The target is a RING-type E3 ubiquitin transferase from Mesangiospermae.

Target sequence: MVHRQAERDYIALMQEGKDLVIYALINHTAVRKLLKKYDKVCFNQGQAFRLQAQNLQIEILQSPWLRELMALHINLRETKIKLETEGPASLDGFSLTFDDNDKPSLSYELFDSLKLDTDLTCPICLDTVFDPVSLTCGHILCYMCACSAASVTIIDGLKAAEHNKRCPLCRKAGVYEGAVHLEELNNLLSRSCPEYWEQRLQSERVERVRQAKEHWELQCRAFLGV

Starting nanobody, numbered sequentially along the chain: EVQLLESGGGLVQPGGSLRLSCAASGFTISFAYMSWVRQAPGKGPEWVSGIRGWSGKKYYADSVKGRFTISRDNSKNTLYLQMNSLRAEDTAVYYCARGFGEDGDYEFYYRGQGTLVTVSS

Backbone model:
């Protein structure tokens, strides 16, 4: 009984989140279509508003919560947990795709006119993001790559990052301390790239030992005054 | 501190072969996108080949496909470029590079001092 109630509560929460994602996407598209129509009537005066709306909509659609809900939907589909969906705006449109260069993206297409793509390559290693984190600016990196970019060890973690460290894509400073792990996306990618995932895990274990040794050696030298 | 040290350049006849090496220190090459970029006299830089950090997937410019092979030895932390069937137009300074970015953004892009390759009869 307790397990059945918790499962029902989880499914209901995910359905509410999916509804919010669809609602946000539909509103984004409606605003863009209205501004395009306004441009045709008002001799391109809507062009500045379209650019502003596009920038705002990019920020909204880059939310780590949106990416996690998309990944969760795909994960639930693969575990054969059925979600009740209402109407033609089914979440079946969420997919993980790879382009001609084997670069992954998380995409959604609702009808022929609604499309959302999220690039899942890490800008530092150019591989599929591993143990992905979203910086506070919304850009996604591997956790270990983020630590390297923030000049912190994996032992100290991103919470130790200095405020002057910048995102490699948008150059915004102070984006590392508040970064969030993307657990559902991590689960999705681990199933989609099993050979890459296993090799990466082994290599990361080696690197964790190396960084721990270096950290302890530095602490020993500081303690001894050398 | 990140360092990239290229070697293996020299004078070679057309149709010949050379193997370039890039010894890396201060980071692990399997964690980053690594590439070879060349610059001929009087010309801008030209991307030649790249290898993704963890997957090891390799990419080549059309001008070198089938003739050049990028590789790495993670145990030696070294990147290689095997150049076969060399042509006069391959004459350039070859640079090893880490990361993805524009020139002048050194936080995420590093390159070495380069090694000169001259193909001449």

All structures here are computed, and each mutation's effect is inferred from the modelled interface rather than measured.

## Mutant 1: Y33N

Y33, in the nanobody's CDR1, rests against target L126. With asparagine there, the mutant is predicted to bind more weakly, so the starting sequence remains the working design. No reliable binding mode emerges, perhaps because a short, polar amide cannot cover a leucine as an aromatic ring does.

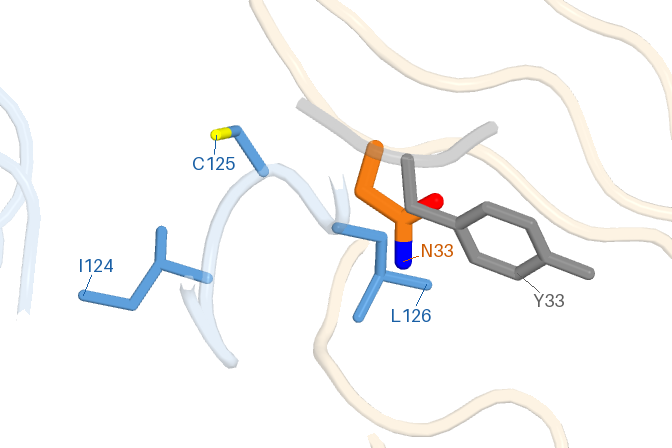
Y33N beside target I124, C125 and L126, with the old side chain in gray, the new one in orange and target residues in blue. The close-ups each come from a single predicted structure, whose polar contacts are dashed; the description keeps to bonds found in a majority of the models.

## Mutant 2: G53L/S55R/F108W

In CDR2, the G53 backbone hydrogen-bonds to target C125 and D127, and S55 also bonds to D127. In CDR3, F108 lies against target I124, A149 and P168. The combination is predicted to be deleterious and is dropped. Its placement on the target is uncertain. Every replacement adds bulk, so crowding is plausible, but no single mutation can be blamed.

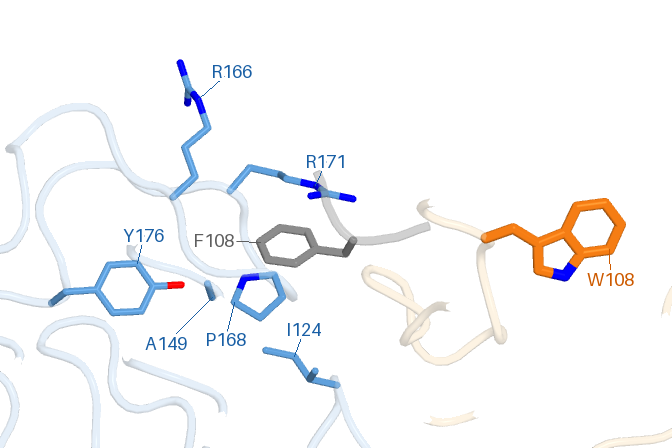
F108W, overlaid on the earlier design's pose, near target I124, A149 and P168.

## Mutant 3: G53H

This time G53, whose backbone meets target C125 and D127, changes alone. Predicted binding is much weaker, and glycine stays. The mutant has no dependable docked position. A likely explanation is that the close approach of the backbones leaves no room for an imidazole ring.

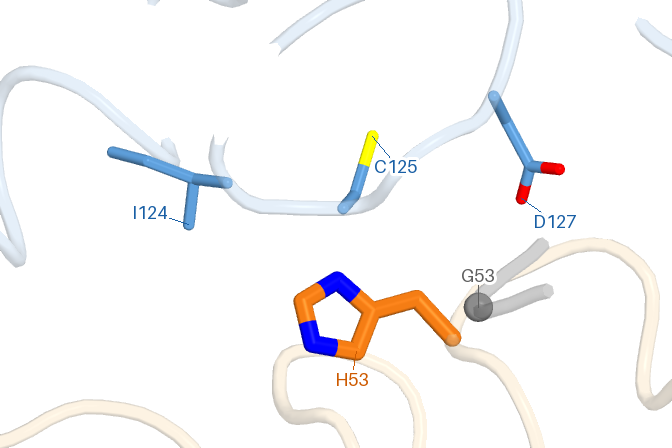
G53H with target I124, C125 and D127.

## Mutant 4: S55Y

Binder S55 hydrogen-bonds to target D127 through its backbone and its hydroxyl. Tyrosine is predicted to be strongly deleterious and is not kept. The complex is too uncertain to assign contacts, but tyrosine's hydroxyl, at the far end of a large ring, probably cannot stand in for serine's.

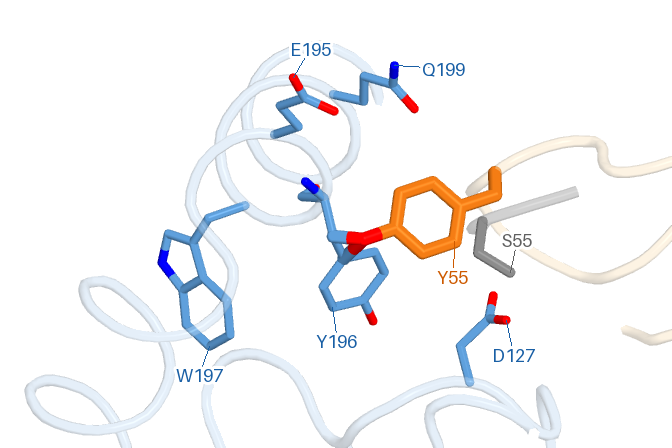
S55Y near target D127, Y196 and Q199.

## Mutant 5: F31H

F31 in CDR1 leans on target E207. The histidine mutant is predicted to bind much more tightly and becomes the working design.

H31 still touches E207, while several contacts disappear elsewhere: binder G53 with target D127, the salt bridge from binder D105 to target R171, and binder F108 with target P168. The contacts therefore do not explain the gain, although a polar ring may suit a neighboring carboxylate better than a phenyl ring does.

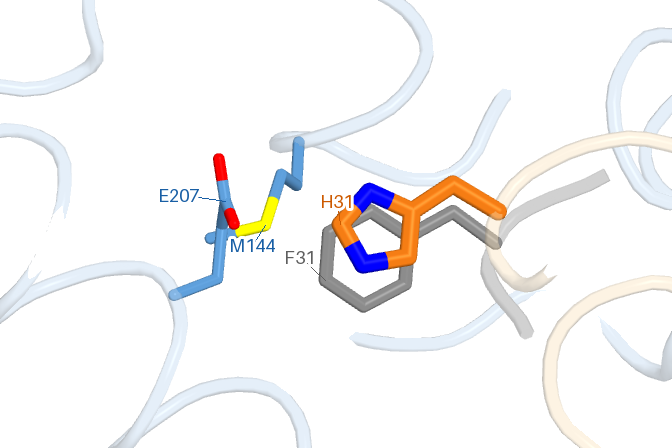
F31H next to target M144 and E207.

## Mutant 6: A32Y

A32 in CDR1 only grazes target I124 and C125. The mutation is predicted to be beneficial and joins H31 in the working design. Y32 settles against I124, and the binder regains both the D105 salt bridge to target R171 and the F108 contact with target P168. The ring probably covers hydrophobic surface that a methyl group could hardly reach.

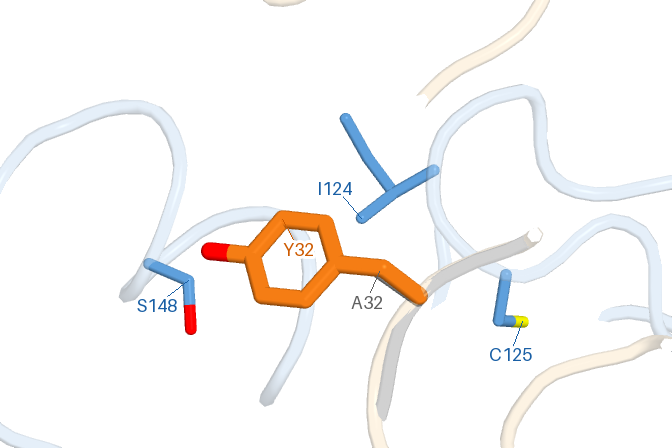
A32Y with target I124, C125 and S148.

## Mutant 7: G53F/Y106T/E107Y

Binder G53 shares a backbone hydrogen bond with target C125. In CDR3, Y106 has no consistent partner, and E107 just brushes target R166. Much weaker binding is predicted, leaving the working design unchanged. The mutant cannot be placed reliably. Given G53H, bulk at position 53 is the leading suspect, though the CDR3 mutations may contribute.

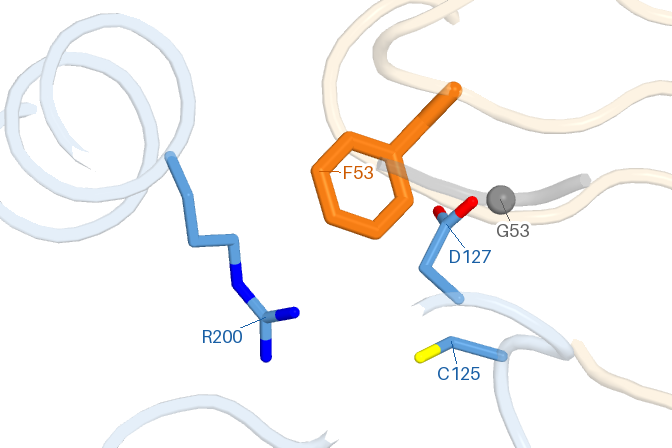
G53F among target C125, D127 and R200.

## Mutant 8: R52W/S55V/E107S

Binder R52 hydrogen-bonds to the backbone of target N101 and L126 and lies along L126 and D127. Binder S55 bonds to target D127 and touches Y196, while binder E107 skims target R166. Together the mutations are predicted to be strongly deleterious, and none is retained. No convincing complex forms in the model. Losing the guanidinium and the serine hydroxyl plausibly dismantles CDR2's polar network, but the effects cannot be separated.

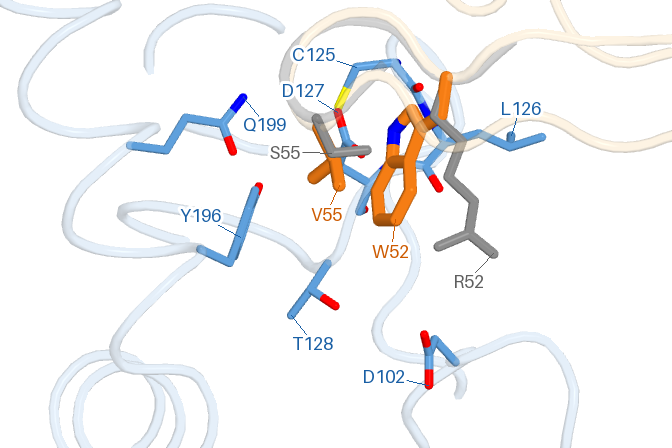
R52W/S55V, overlaid on the earlier design's pose, near target L126, D127 and Y196.

## Mutant 9: T28I/Y59F/F100M

Binder T28 makes no lasting contact, Y59 touches target N101 and hydrogen-bonds to its backbone, and binder F100 sits on target L126. This mutant is predicted to bind more tightly, and all three mutations enter the working design.

I28 now reaches target R210, F59 stays against N101 without the hydrogen bond, and M100 keeps the L126 contact. Isoleucine lying along the arginine side chain could account for the gain, as could a closer fit by flexible methionine. Neither is tested alone.

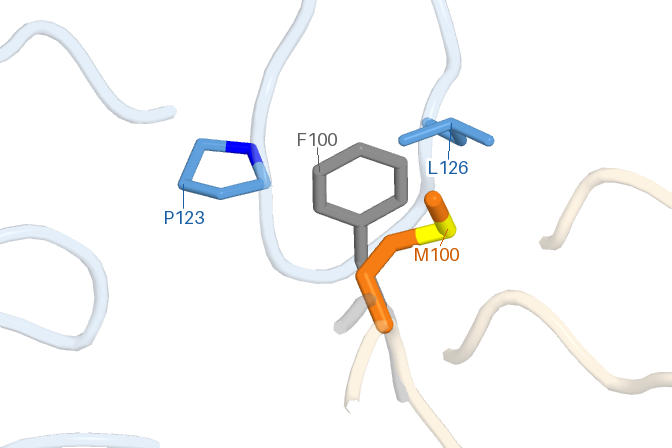
F100M beside target P123 and L126.

## Mutant 10: D105W

D105 in CDR3 lies against target R171 and forms a salt bridge with it. The swap is predicted to be neutral, so aspartate remains. W105 makes only glancing contact with R171. The salt bridge seems to contribute little, as is common for charge pairs that compete with water.

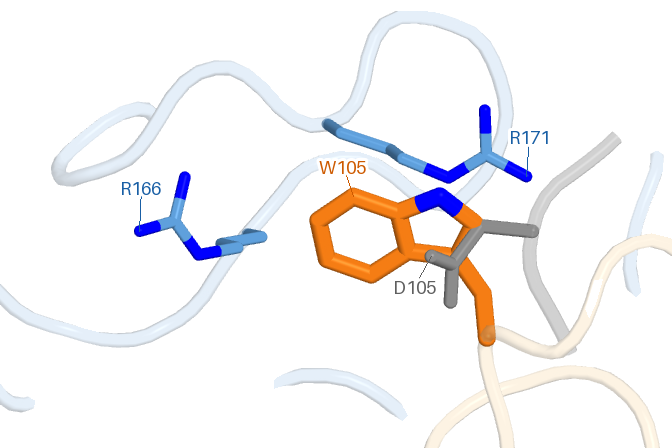
D105W with target R166 and R171.

## Mutant 11: E107D

Binder E107 makes marginal contact with target R166. Predicted binding is essentially unchanged, and the working design keeps glutamate. D107 is just as loosely associated with R166, suggesting that the length of this peripheral acid matters little.

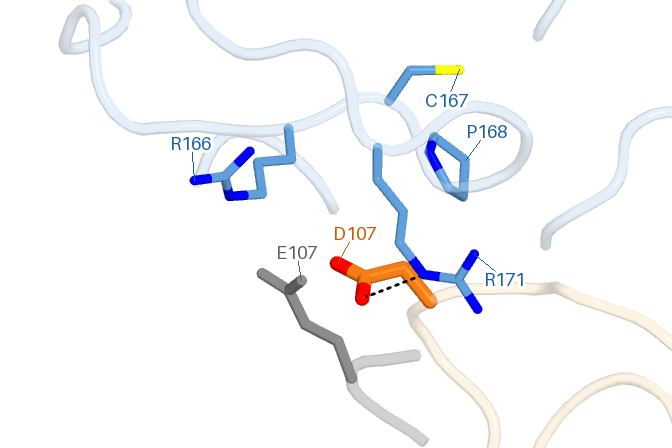
E107D near target R166, P168 and R171.

## Mutant 12: H31F/W54F/S55T

Binder H31 touches target E207. W54 nestles among target C125, M144, R200, S203 and E204, with its backbone bonded to D127. Binder S55 bonds to D127 and meets target Y196. The mutant is predicted to bind more weakly and is set aside.

F31 touches target M144 and E207. F54 loses E204 but adds a backbone hydrogen bond to target Q199, T55 preserves the bonds to D127, and binder Y32 gains one to target S148. Undoing the favorable F31H is a likely cost, and the smaller ring at 54 may add to it.

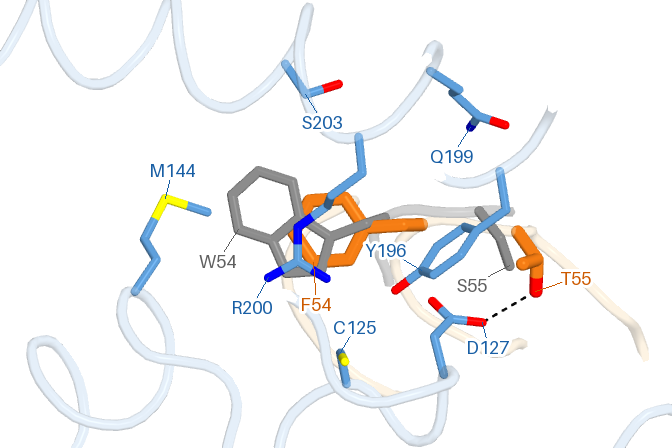
W54F/S55T among target C125, D127, M144, Y196, Q199 and R200.

## Mutant 13: G53A/W54H/F59Y

Binder G53 pairs with the backbone of target C125, W54 spans from C125 to the target helix bearing R200, and binder F59 rests on target N101. The set is predicted to be strongly deleterious and is not carried forward.

A53 keeps the backbone bond and presses against C125. H54 touches C125, D127 and R200 but gives up target M144, S203 and E204. Y59 scarcely reaches N101, and binder S55 loses target Y196. The added methyl may displace the loop while the smaller ring covers less surface, though their shares are unknown.

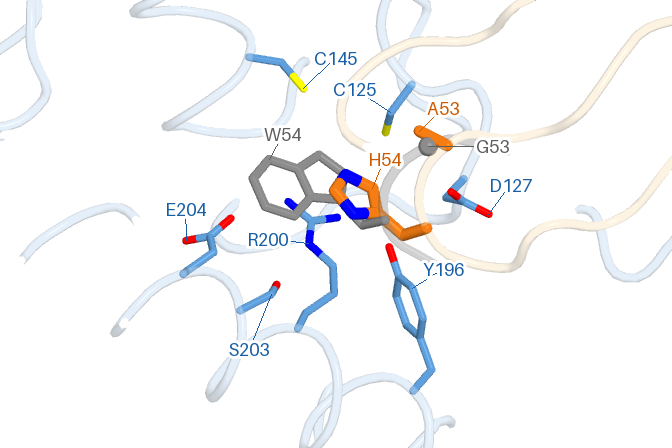
G53A/W54H with target C125, D127, R200, S203 and E204.

## Mutant 14: G53S

Binder G53, with its backbone bond to target C125, is the only residue changed. The serine mutant is predicted to bind much more weakly, so glycine is retained. S53 holds the bond and adds contact with C125, but binder W54 loses target E204 and binder S55 loses target Y196. Those contacts also vanish in the A53 mutant, suggesting that even a small side chain nudges CDR2 away from the target helix.

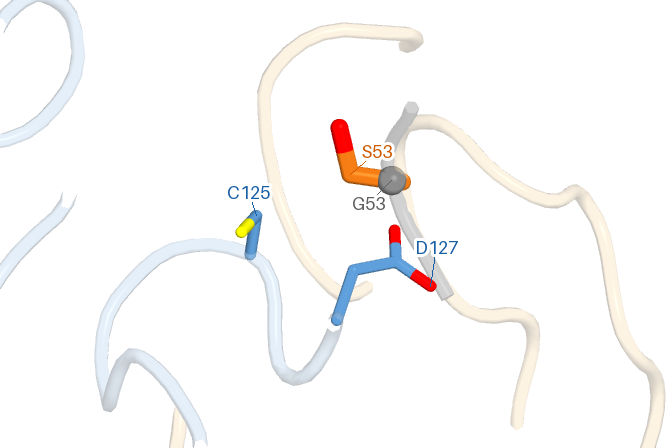
G53S beside target C125 and D127.

## Mutant 15: I28V/H31Y/R52W

Binder I28 and H31 touch target R210 and E207, respectively, and binder R52 bonds to the target backbone at N101 and L126. A large loss of binding is predicted, and the working design stands.

V28 no longer holds R210. W52 lies against target K103, L126 and D127 without arginine's hydrogen bonds. Y31 bonds to E207 and reaches target M144 and S148, and binder Y32 bonds to S148, yet these additions do not compensate. R52W, shared with mutant 8, is a plausible cause but is not isolated in either.

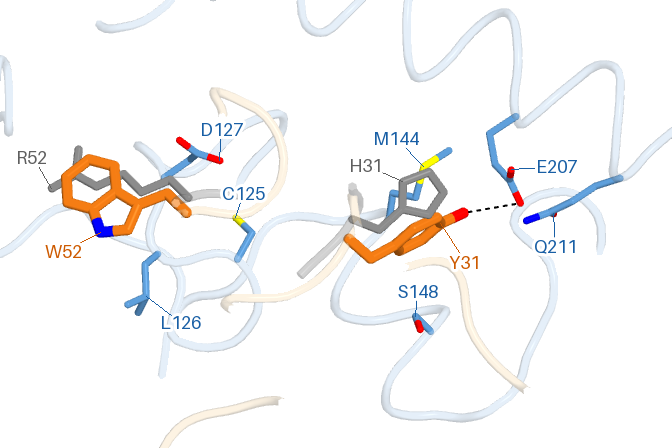
H31Y/R52W with target L126, D127, M144, S148 and E207.

## Mutant 16: S55H

Binder S55 hydrogen-bonds to target D127 and touches Y196. Histidine here is predicted to be strongly deleterious and is discarded. H55 keeps Y196 but loses the bonds to D127, as does the backbone of binder W54. A new salt bridge from binder R52 to D127 does not make up the difference. As with S55Y, a ring seems too large to preserve the local hydrogen-bond geometry.

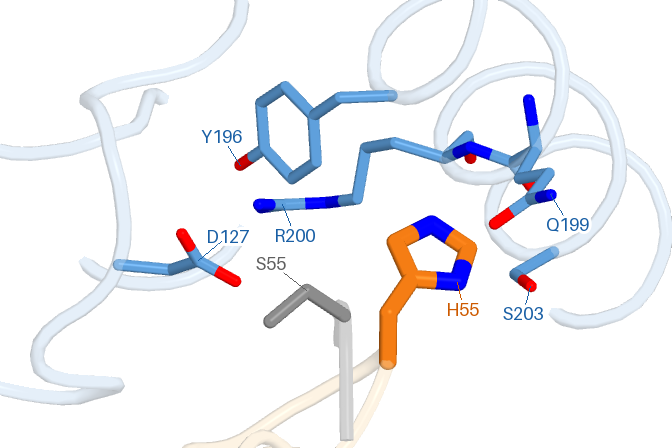
S55H near target D127, Y196, Q199 and R200.

## Mutant 17: K57R

K57 in CDR2 forms a salt bridge with target D102. The mutant is predicted to bind about as tightly as the working design, which keeps lysine. R57 maintains the bridge and also rests against target N101 and D102. Either positive side chain appears to serve.

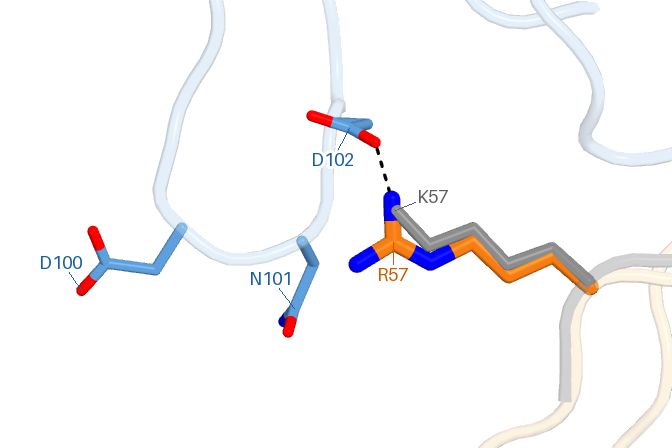
K57R with target D100, N101 and D102.

## The resulting design

The best design is mutant 9, which carries T28I/F31H/A32Y/Y59F/F100M relative to the start. It is predicted to bind much more tightly than the starting nanobody, and its interface is modelled with confidence.

Final sequence: EVQLLESGGGLVQPGGSLRLSCAASGFIISHYYMSWVRQAPGKGPEWVSGIRGWSGKKFYADSVKGRFTISRDNSKNTLYLQMNSLRAEDTAVYYCARGMGEDGDYEFYYRGQGTLVTVSS

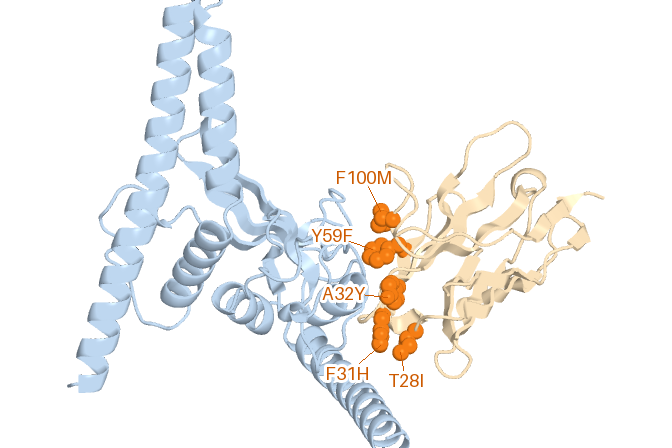
The whole final complex, with the target in pale blue, the binder in pale orange and side chains that differ from the start as orange spheres.

## What this target wants

The predictions favor a CDR2 fitted closely to the target loop from I124 to D127. That means glycine at binder position 53 and a small hydroxyl side chain at 55 to engage D127. Threonine keeps those bonds, but appears only in a mutant with weaker predicted binding. Arginine at 52 bonds to the target backbone, and tryptophan at 54 bridges to the neighboring helix, although the evidence for both comes from combined mutations.

In CDR1, the predictions favor histidine over phenylalanine at 31, facing target E207, and tyrosines at 32 and 33 to cover target I124 and L126. Hydrophobic I28, F59 and M100 on the binder are favored as a group. Other positions look more tolerant: 57 accepts lysine or arginine, 107 accepts either acid, and 105 can trade its salt bridge for tryptophan.

The changes to avoid, by these predictions, are a side chain at 53, a ring at 55, asparagine at 33 and probably tryptophan at 52. Extra contacts elsewhere are not expected to rescue a disturbed CDR2.